Changing an antibody Fv against a DUF3847 domain-containing protein

The target is a DUF3847 domain-containing protein from the Terrabacteria group, or possibly one domain of it. The site is helical and rich in arginine and lysine, with a few hydrophobic side chains among them.

Target sequence: MDDFQNLKKTNAEIEKAELRKNRLKNLDRKERSHRLIRKGAMLEKYFECEHLSPDETEELLKMYSKYINTNKPNKFKKK

Starting antibody Fv: VH: QVQLQESGPGLVKPSQTLSLTCSFSGFPLNNDLMAIGWIRQPSGKGLEWLAYISKDDVTEYNPSLKSRLTISKDTSKNQVSLKITSVTAADTAVYFCAREYLGILDYWGQGTLVTVSS VL: DIQMTQSTSSLSASVGDRVTITCRASQRIDNGVAWYQQKPGKAVKLLIYYTSLLQSGVPSRFSGSGSGTDYTLTISSLQQEDFATYFCQQDKSATDTFGQGTKLEIK

The two are predicted to dock like this:
Amino acid sequence: MDDFQNLKKTNAEIEKAELRKNRLKNLDRKERSHRLIRKGAMLEKYFECEHLSPDETEELLKMYSKYINTNKPNKFKKK
Amino acid sequence: QVQLQESGPGLVKPSQTLSLTCSFSGFPLNNDLMAIGWIRQPSGKGLEWLAYISKDDVTEYNPSLKSRLTISKDTSKNQVSLKITSVTAADTAVYFCAREYLGILDYWGQGTLVTVSS
Amino acid sequence: DIQMTQSTSSLSASVGDRVTITCRASQRIDNGVAWYQQKPGKAVKLLIYYTSLLQSGVPSRFSGSGSGTDYTLTISSLQQEDFATYFCQQDKSATDTFGQGTKLEIK
């Protein structure tokens, strides 16, 4: 009786933890999506590249990425 | 070209389980920014989101219906299934599947009507 | 759970009119609003995402705006093909929530 009740209690706790994990993964996906959309909109605005395809945009970024990463102010560099 | 198509039973009796299948093509479900969702629309009413499932079987359900819903996928068949248990007349609706990418439902199926009637 | 309210269920308008459809969220959302168009017998079509970004292939007469809890879809010069039902949707929370819809009818 006590072992059966403990098993039911443990299974309920596992189910709650899995639900919480799924909720957090889904929120992370949504937040990452919004972040990527915001950065993409900024890229198109400041580089005036709304007319470029994704492949053309990558080509443009590759031309300048090493220069920008080397020369950007320290506040924008990896620590 | 991205396509999604729903299939379902058309008619289901009250108290039974409604089973729906979404077959999709033109994209693999291999990106953790993607999911397949189910949405329904009762006649003359608005859209109600039901559930979605992403590539690692991460699921989310509409809280008001959660106890009756199960979503699953078969990656080898590019199919997603939804089951709704203990149906009533309130479950009569057009059922859509749609792709969610970057948090938005960018491609929808045409919908399939399911009627719950004695 | 975030509720989305479209207070107007139907609007009558004529070709050439400027139309504004509103949507209110029950709490602040971080511009995670999309707009969809539904016509009878057709698949639902995404128009606007992240409040103001136009989906590829959508005519430029459609625009979106808003912040906080209040969001709008605007059609600057209504065309015959624009008579449809329009839904807003929030995607900030782990669950998706739609507005009730606004049907745009010929006056």

Binder residues carry the prefix H: for the heavy chain or L: for the light chain, and target residues have none. Numbering is sequential along each chain. All structures and binding effects here are computed rather than measured. Each mutant is built on, and compared with, the best design so far, called the incumbent.

The L:A94Q change seems to hurt predicted binding. In CDR-L3, L:A94 rests against R23 and L27. Glutamine is longer and more polar and may fit poorly there, but the mutant cannot be placed reliably on the target, so this is only a guess.

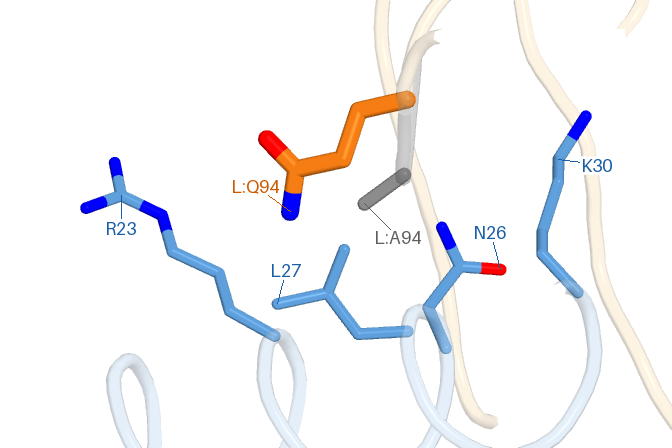
L:A94Q with R23, N26, L27 and K30, showing the old side chain in gray, the new one in orange and target residues in blue. Here and below, any dashes link polar atoms that lie close in one sampled model; the discussion ignores those that don't recur across predictions.

Mutant H:D32L, assessed against the target, shows a predicted loss in affinity. H:D32 in CDR-H1 forms a salt bridge with R32, which leucine cannot make. The missing charge is a plausible cause, although the mutant's modelled position is too uncertain to confirm it.

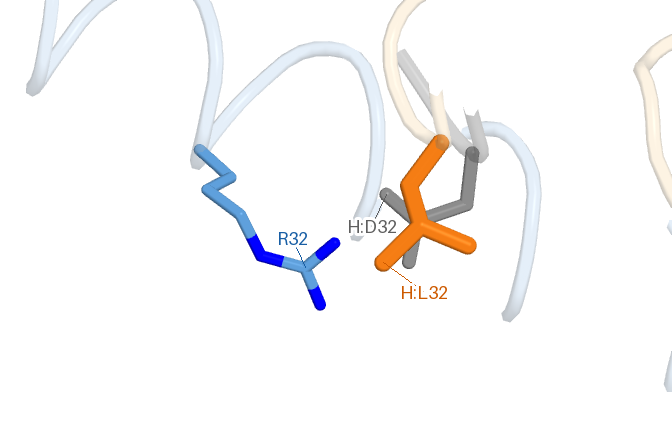
H:D32L with target residue R32.

Once L:T51A and L:L53F are introduced together, the modelled interaction strengthens, and this mutant becomes the incumbent. Both lie in CDR-L2. Neither L:T51 nor L:A51 keeps a steady contact with the target. L:L53 touches A41, whereas phenylalanine reaches I37 as well. Elsewhere, H:T59 gains a hydrogen bond to N22 and H:Y52 stops packing against R29. The broad ring may cover this hydrophobic patch better, but neither change is tested alone.

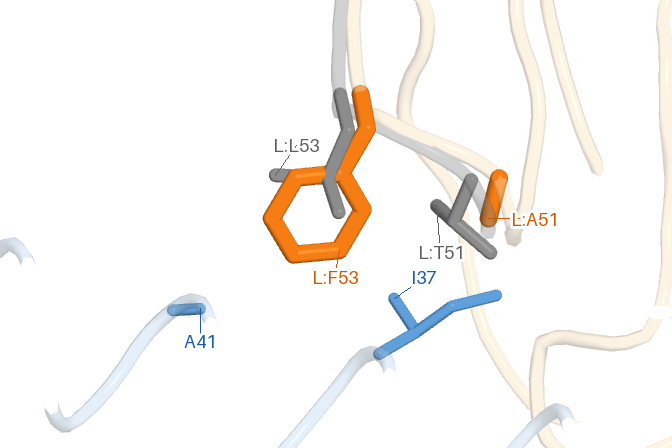
L:L53F and L:T51A with target residues I37 and A41.

With L:Y50H, the binder is predicted to be looser than the incumbent. This CDR-L2 tyrosine lies across H34, I37 and R38. Histidine keeps the first two but loses R38, suggesting that its smaller ring covers too little of the helix.

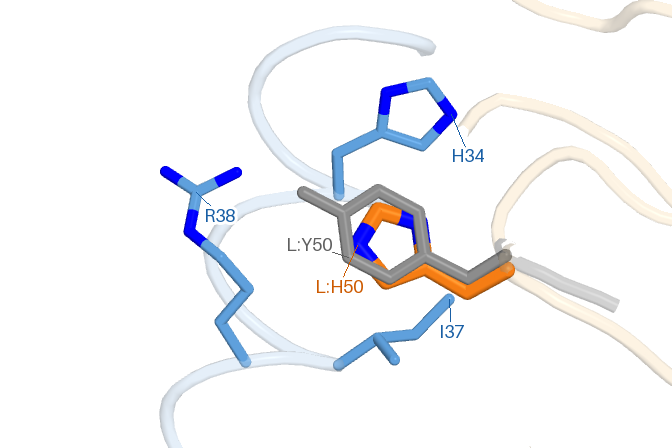
L:Y50H with target residues H34, I37 and R38.

The H:G103A change seems to help predicted binding and is carried forward. The CDR-H3 glycine only grazes S33, while alanine settles against K30. Neighbouring H:L102 picks up L36, though H:T59 loses its hydrogen bond to N22. The added methyl group may fill a small gap and make the loop less flexible.

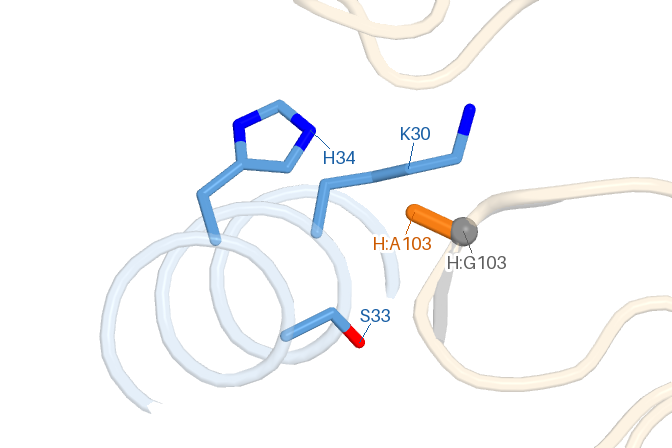
H:G103A with target residues K30, S33 and H34.

Mutant H:A35V shows a computed gain in affinity and becomes the incumbent. In CDR-H1, alanine hardly reaches R29, but valine packs against it, probably using the hydrocarbon portion that arginine offers alongside its charge. H:Y52 gains a hydrogen bond to R29, and L:D91 replaces it in packing against K30. The contacts of H:L102 with I37 and L:A94 with R23 drop away.

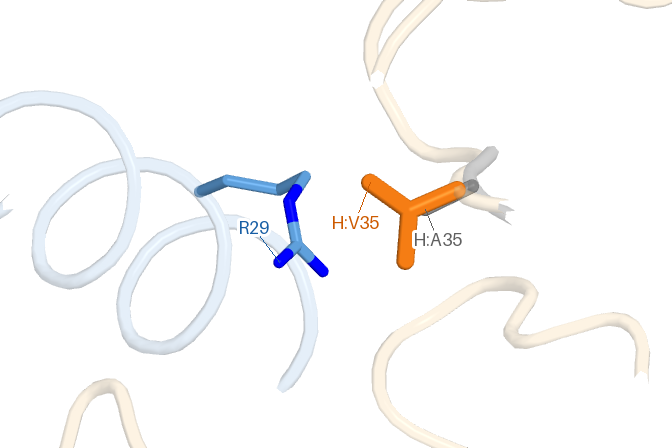
H:A35V with target residue R29.

Once H:L102Q and L:Y49V are introduced, the predicted interaction weakens. H:L102 in CDR-H3 sits against S33 and L36, whereas glutamine only brushes these and I37. Framework residue L:Y49 touches I37, but valine makes no lasting contact. H:L33 also loses L36, and new contacts from L:A94 to R23 and L:T95 to K30 do not compensate. Both changes appear to uncover hydrophobic surface, and their effects cannot be separated.

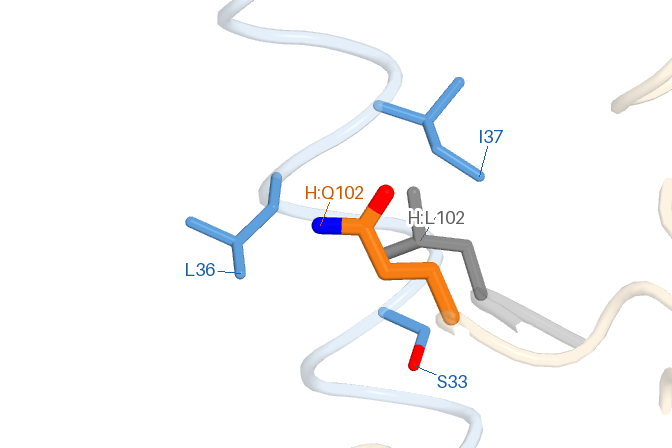
H:L102Q with target residues S33, L36 and I37.

With H:N30S and H:V58D, binding is expected to be looser than the incumbent's. The CDR-H1 position H:30 has no stable target contact with either side chain. In CDR-H2, H:V58 packs against N22 and K25, and aspartate trades this for a salt bridge with K25. H:L33 also loses L36, and L:D91 loses K30. The charge pair may not repay the lost packing, though this mutant does not isolate it.

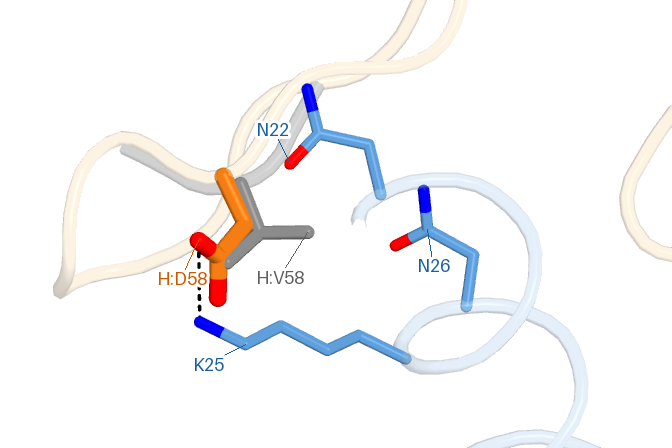
H:V58D with target residues N22, K25 and N26.

The L:D91W change seems to hurt modelled binding. The CDR-L3 aspartate leans on K30 and hydrogen-bonds to H34. Tryptophan simply packs against H34, while H:L102 regains I37. A bulky ring appears to be a poor substitute for a small polar partner to the histidine.

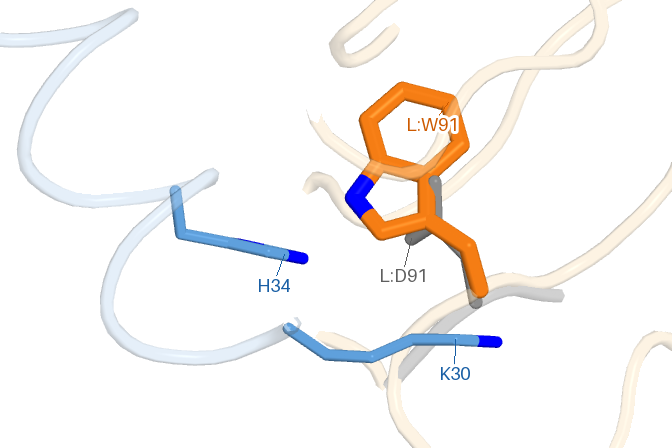
L:D91W with target residues K30 and H34.

The mutant carrying H:I104V and L:T95P shows a predicted loss in affinity. H:I104 in CDR-H3 lightly touches I37, L:T95 in CDR-L3 lightly touches K30, and neither replacement holds a contact. H:Y52 loses N26 and its hydrogen bond to R29, and the backbone hydrogen bond of H:T59 moves from N26 to N22. H:E60 gains packing with N26, and H:A103 a backbone hydrogen bond to S33. The cost may lie in this wider rearrangement, which either change could cause.

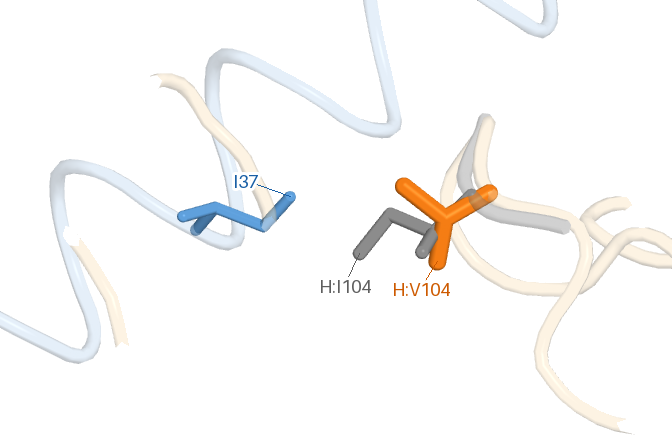
H:I104V with target residue I37.

Once H:V58H is introduced, the computed interaction weakens. Histidine retains valine's contact with K25 but not N22. L:D91 loses K30, while L:A94 regains R23. A compact, branched side chain probably fits against N22 and K25 better than a flat polar ring.

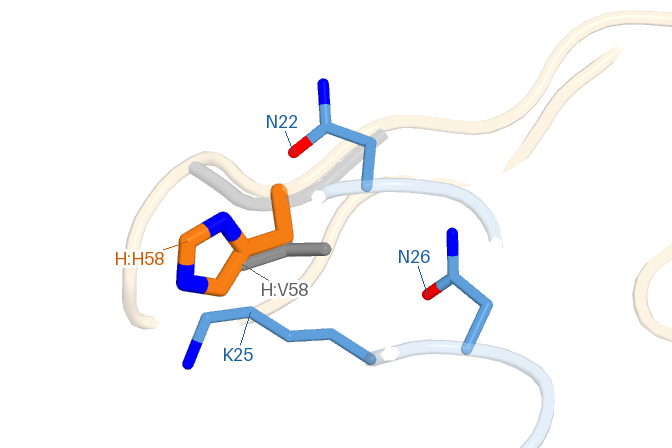
H:V58H with target residues N22, K25 and N26.

With L:D91S, predicted binding is on par with the incumbent, which stays in place. Serine gives up the packing against K30 but keeps the hydrogen bond to H34. Together with the tryptophan result, this suggests that the hydrogen bond matters more here than the negative charge.

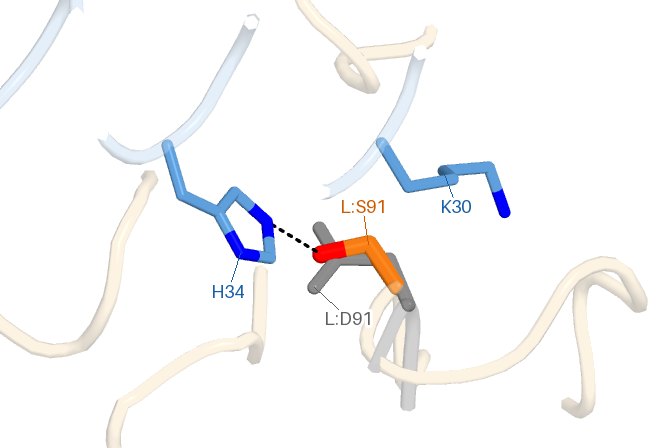
L:D91S with target residues K30 and H34.

The H:T59N change seems to do nothing to predicted binding and is not kept. In the current incumbent, this CDR-H2 threonine has a hydrogen bond to N22 and a backbone hydrogen bond to N26. Asparagine preserves both, which probably explains the tie.

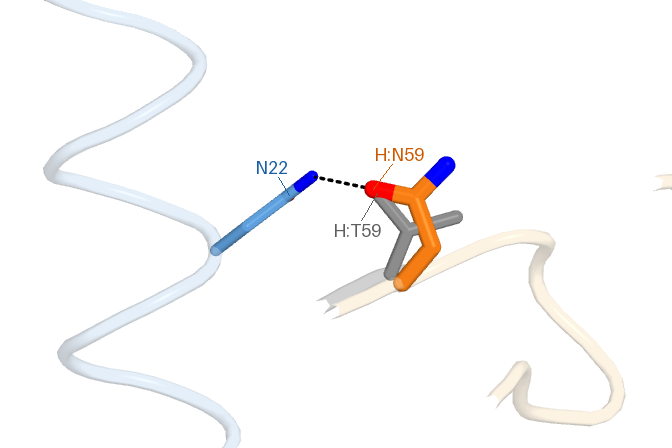
H:T59N with target residue N22.

Mutant H:V58D, now without a second change, shows a large predicted loss in affinity. Aspartate packs against K25 and forms a salt bridge with it, but gives up N22. H:Y52 loses its contacts with N26 and R29, and H:T59 its backbone hydrogen bond to N26. New contacts from H:E60 to N26 and the R23 backbone, and from H:A103 to S33, do not make up for this. Both aspartate and histidine lose N22, supporting a role for valine's packing. Why the version with H:N30S suffers less is unclear.

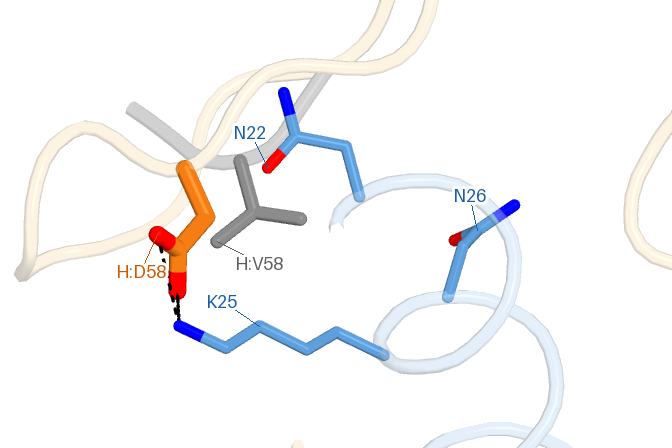
H:V58D with target residues N22, K25 and N26.

Once L:T95S is introduced, the modelled interaction remains about as strong, and the incumbent stays. Threonine only skims K30, whereas serine and neighbouring L:A94 both make backbone hydrogen bonds to it. H:E60 loses its packing against R23, so gains and losses may cancel.

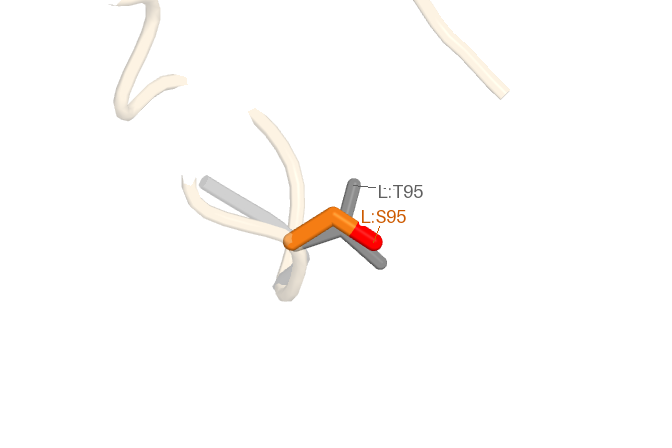
L:T95S, with no target residue close enough to be drawn.

With H:E60R and L:Y50R, the binder is predicted to be looser than the incumbent. H:E60 in CDR-H2 makes a salt bridge with R23 and a hydrogen bond to N26. Arginine loses both and, while still touching R23, brings like charges together. At L:50, arginine keeps H34 and I37 and adds a hydrogen bond to H34, but loses R38. H:K66 releases L19, L:Y49 gives way to H:L102 on I37, and L:D91 shifts its packing from K30 to H34. Extra positive charge probably suits this basic surface poorly, although neither change can be blamed alone.

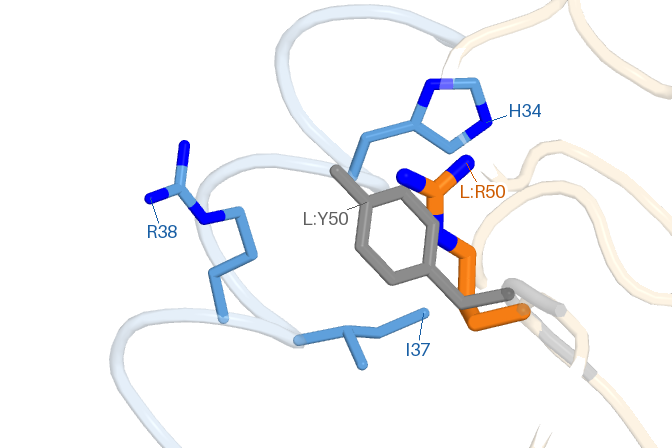
L:Y50R with target residues H34, I37 and R38.

The H:E100Q change seems to leave predicted binding about the same and is not adopted. The CDR-H3 glutamate's salt bridge with R29 becomes a hydrogen bond, and H:I104 gains packing against I37. A neutral polar partner appears sufficient here, perhaps helped by that extra contact.

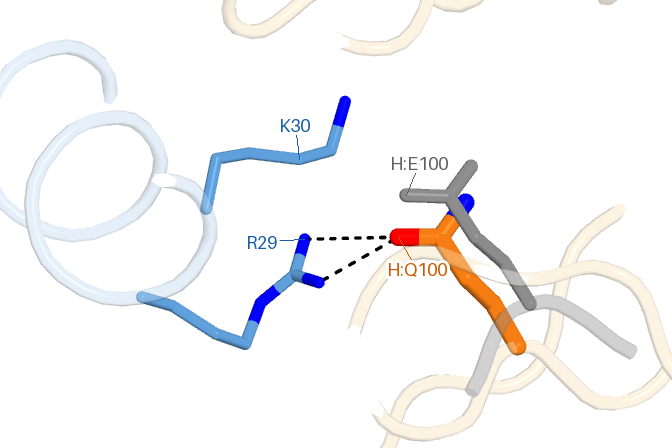
H:E100Q with target residues R29 and K30.

The best design overall carries L:T51A, L:L53F, H:G103A and H:A35V. It is predicted to bind far better than the starting Fv, with moderate confidence in its modelled interface.

Final sequence: VH: QVQLQESGPGLVKPSQTLSLTCSFSGFPLNNDLMVIGWIRQPSGKGLEWLAYISKDDVTEYNPSLKSRLTISKDTSKNQVSLKITSVTAADTAVYFCAREYLAILDYWGQGTLVTVSS VL: DIQMTQSTSSLSASVGDRVTITCRASQRIDNGVAWYQQKPGKAVKLLIYYASFLQSGVPSRFSGSGSGTDYTLTISSLQQEDFATYFCQQDKSATDTFGQGTKLEIK

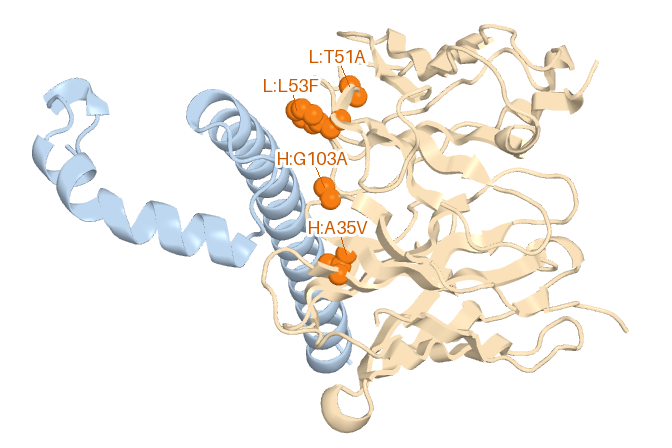
The final complex, with the target in pale blue, the binder in pale orange and side chains that differ from the start as orange spheres.

Against this target, the predictions favor modest additions of nonpolar bulk at existing contacts: valine at H:35 against R29, alanine at H:103 against K30 and, tested only alongside L:T51A, phenylalanine at L:53 over I37 and A41. They favor keeping valine at H:58 against N22 and K25, tyrosine at L:50 across H34, I37 and R38, and alanine at L:94. On the evidence of a paired change, H:L102 and L:Y49 are also worth keeping over L36 and I37.

Among polar positions, the predictions favor a small hydrogen-bonding side chain at L:91 for H34 and accept neutral polar partners at H:59 for N22 and H:100 for R29. Aspartate is preferred to leucine at H:32, although its starting salt bridge is absent from the final model. That model pairs H:E60 with R23 and L:D96 with K30, though the former is changed only in a pair and the latter never. The things to avoid are tryptophan at L:91, probably added positive charge, and trading the packing at H:58 for a polar ring or an acid, even when a salt bridge results.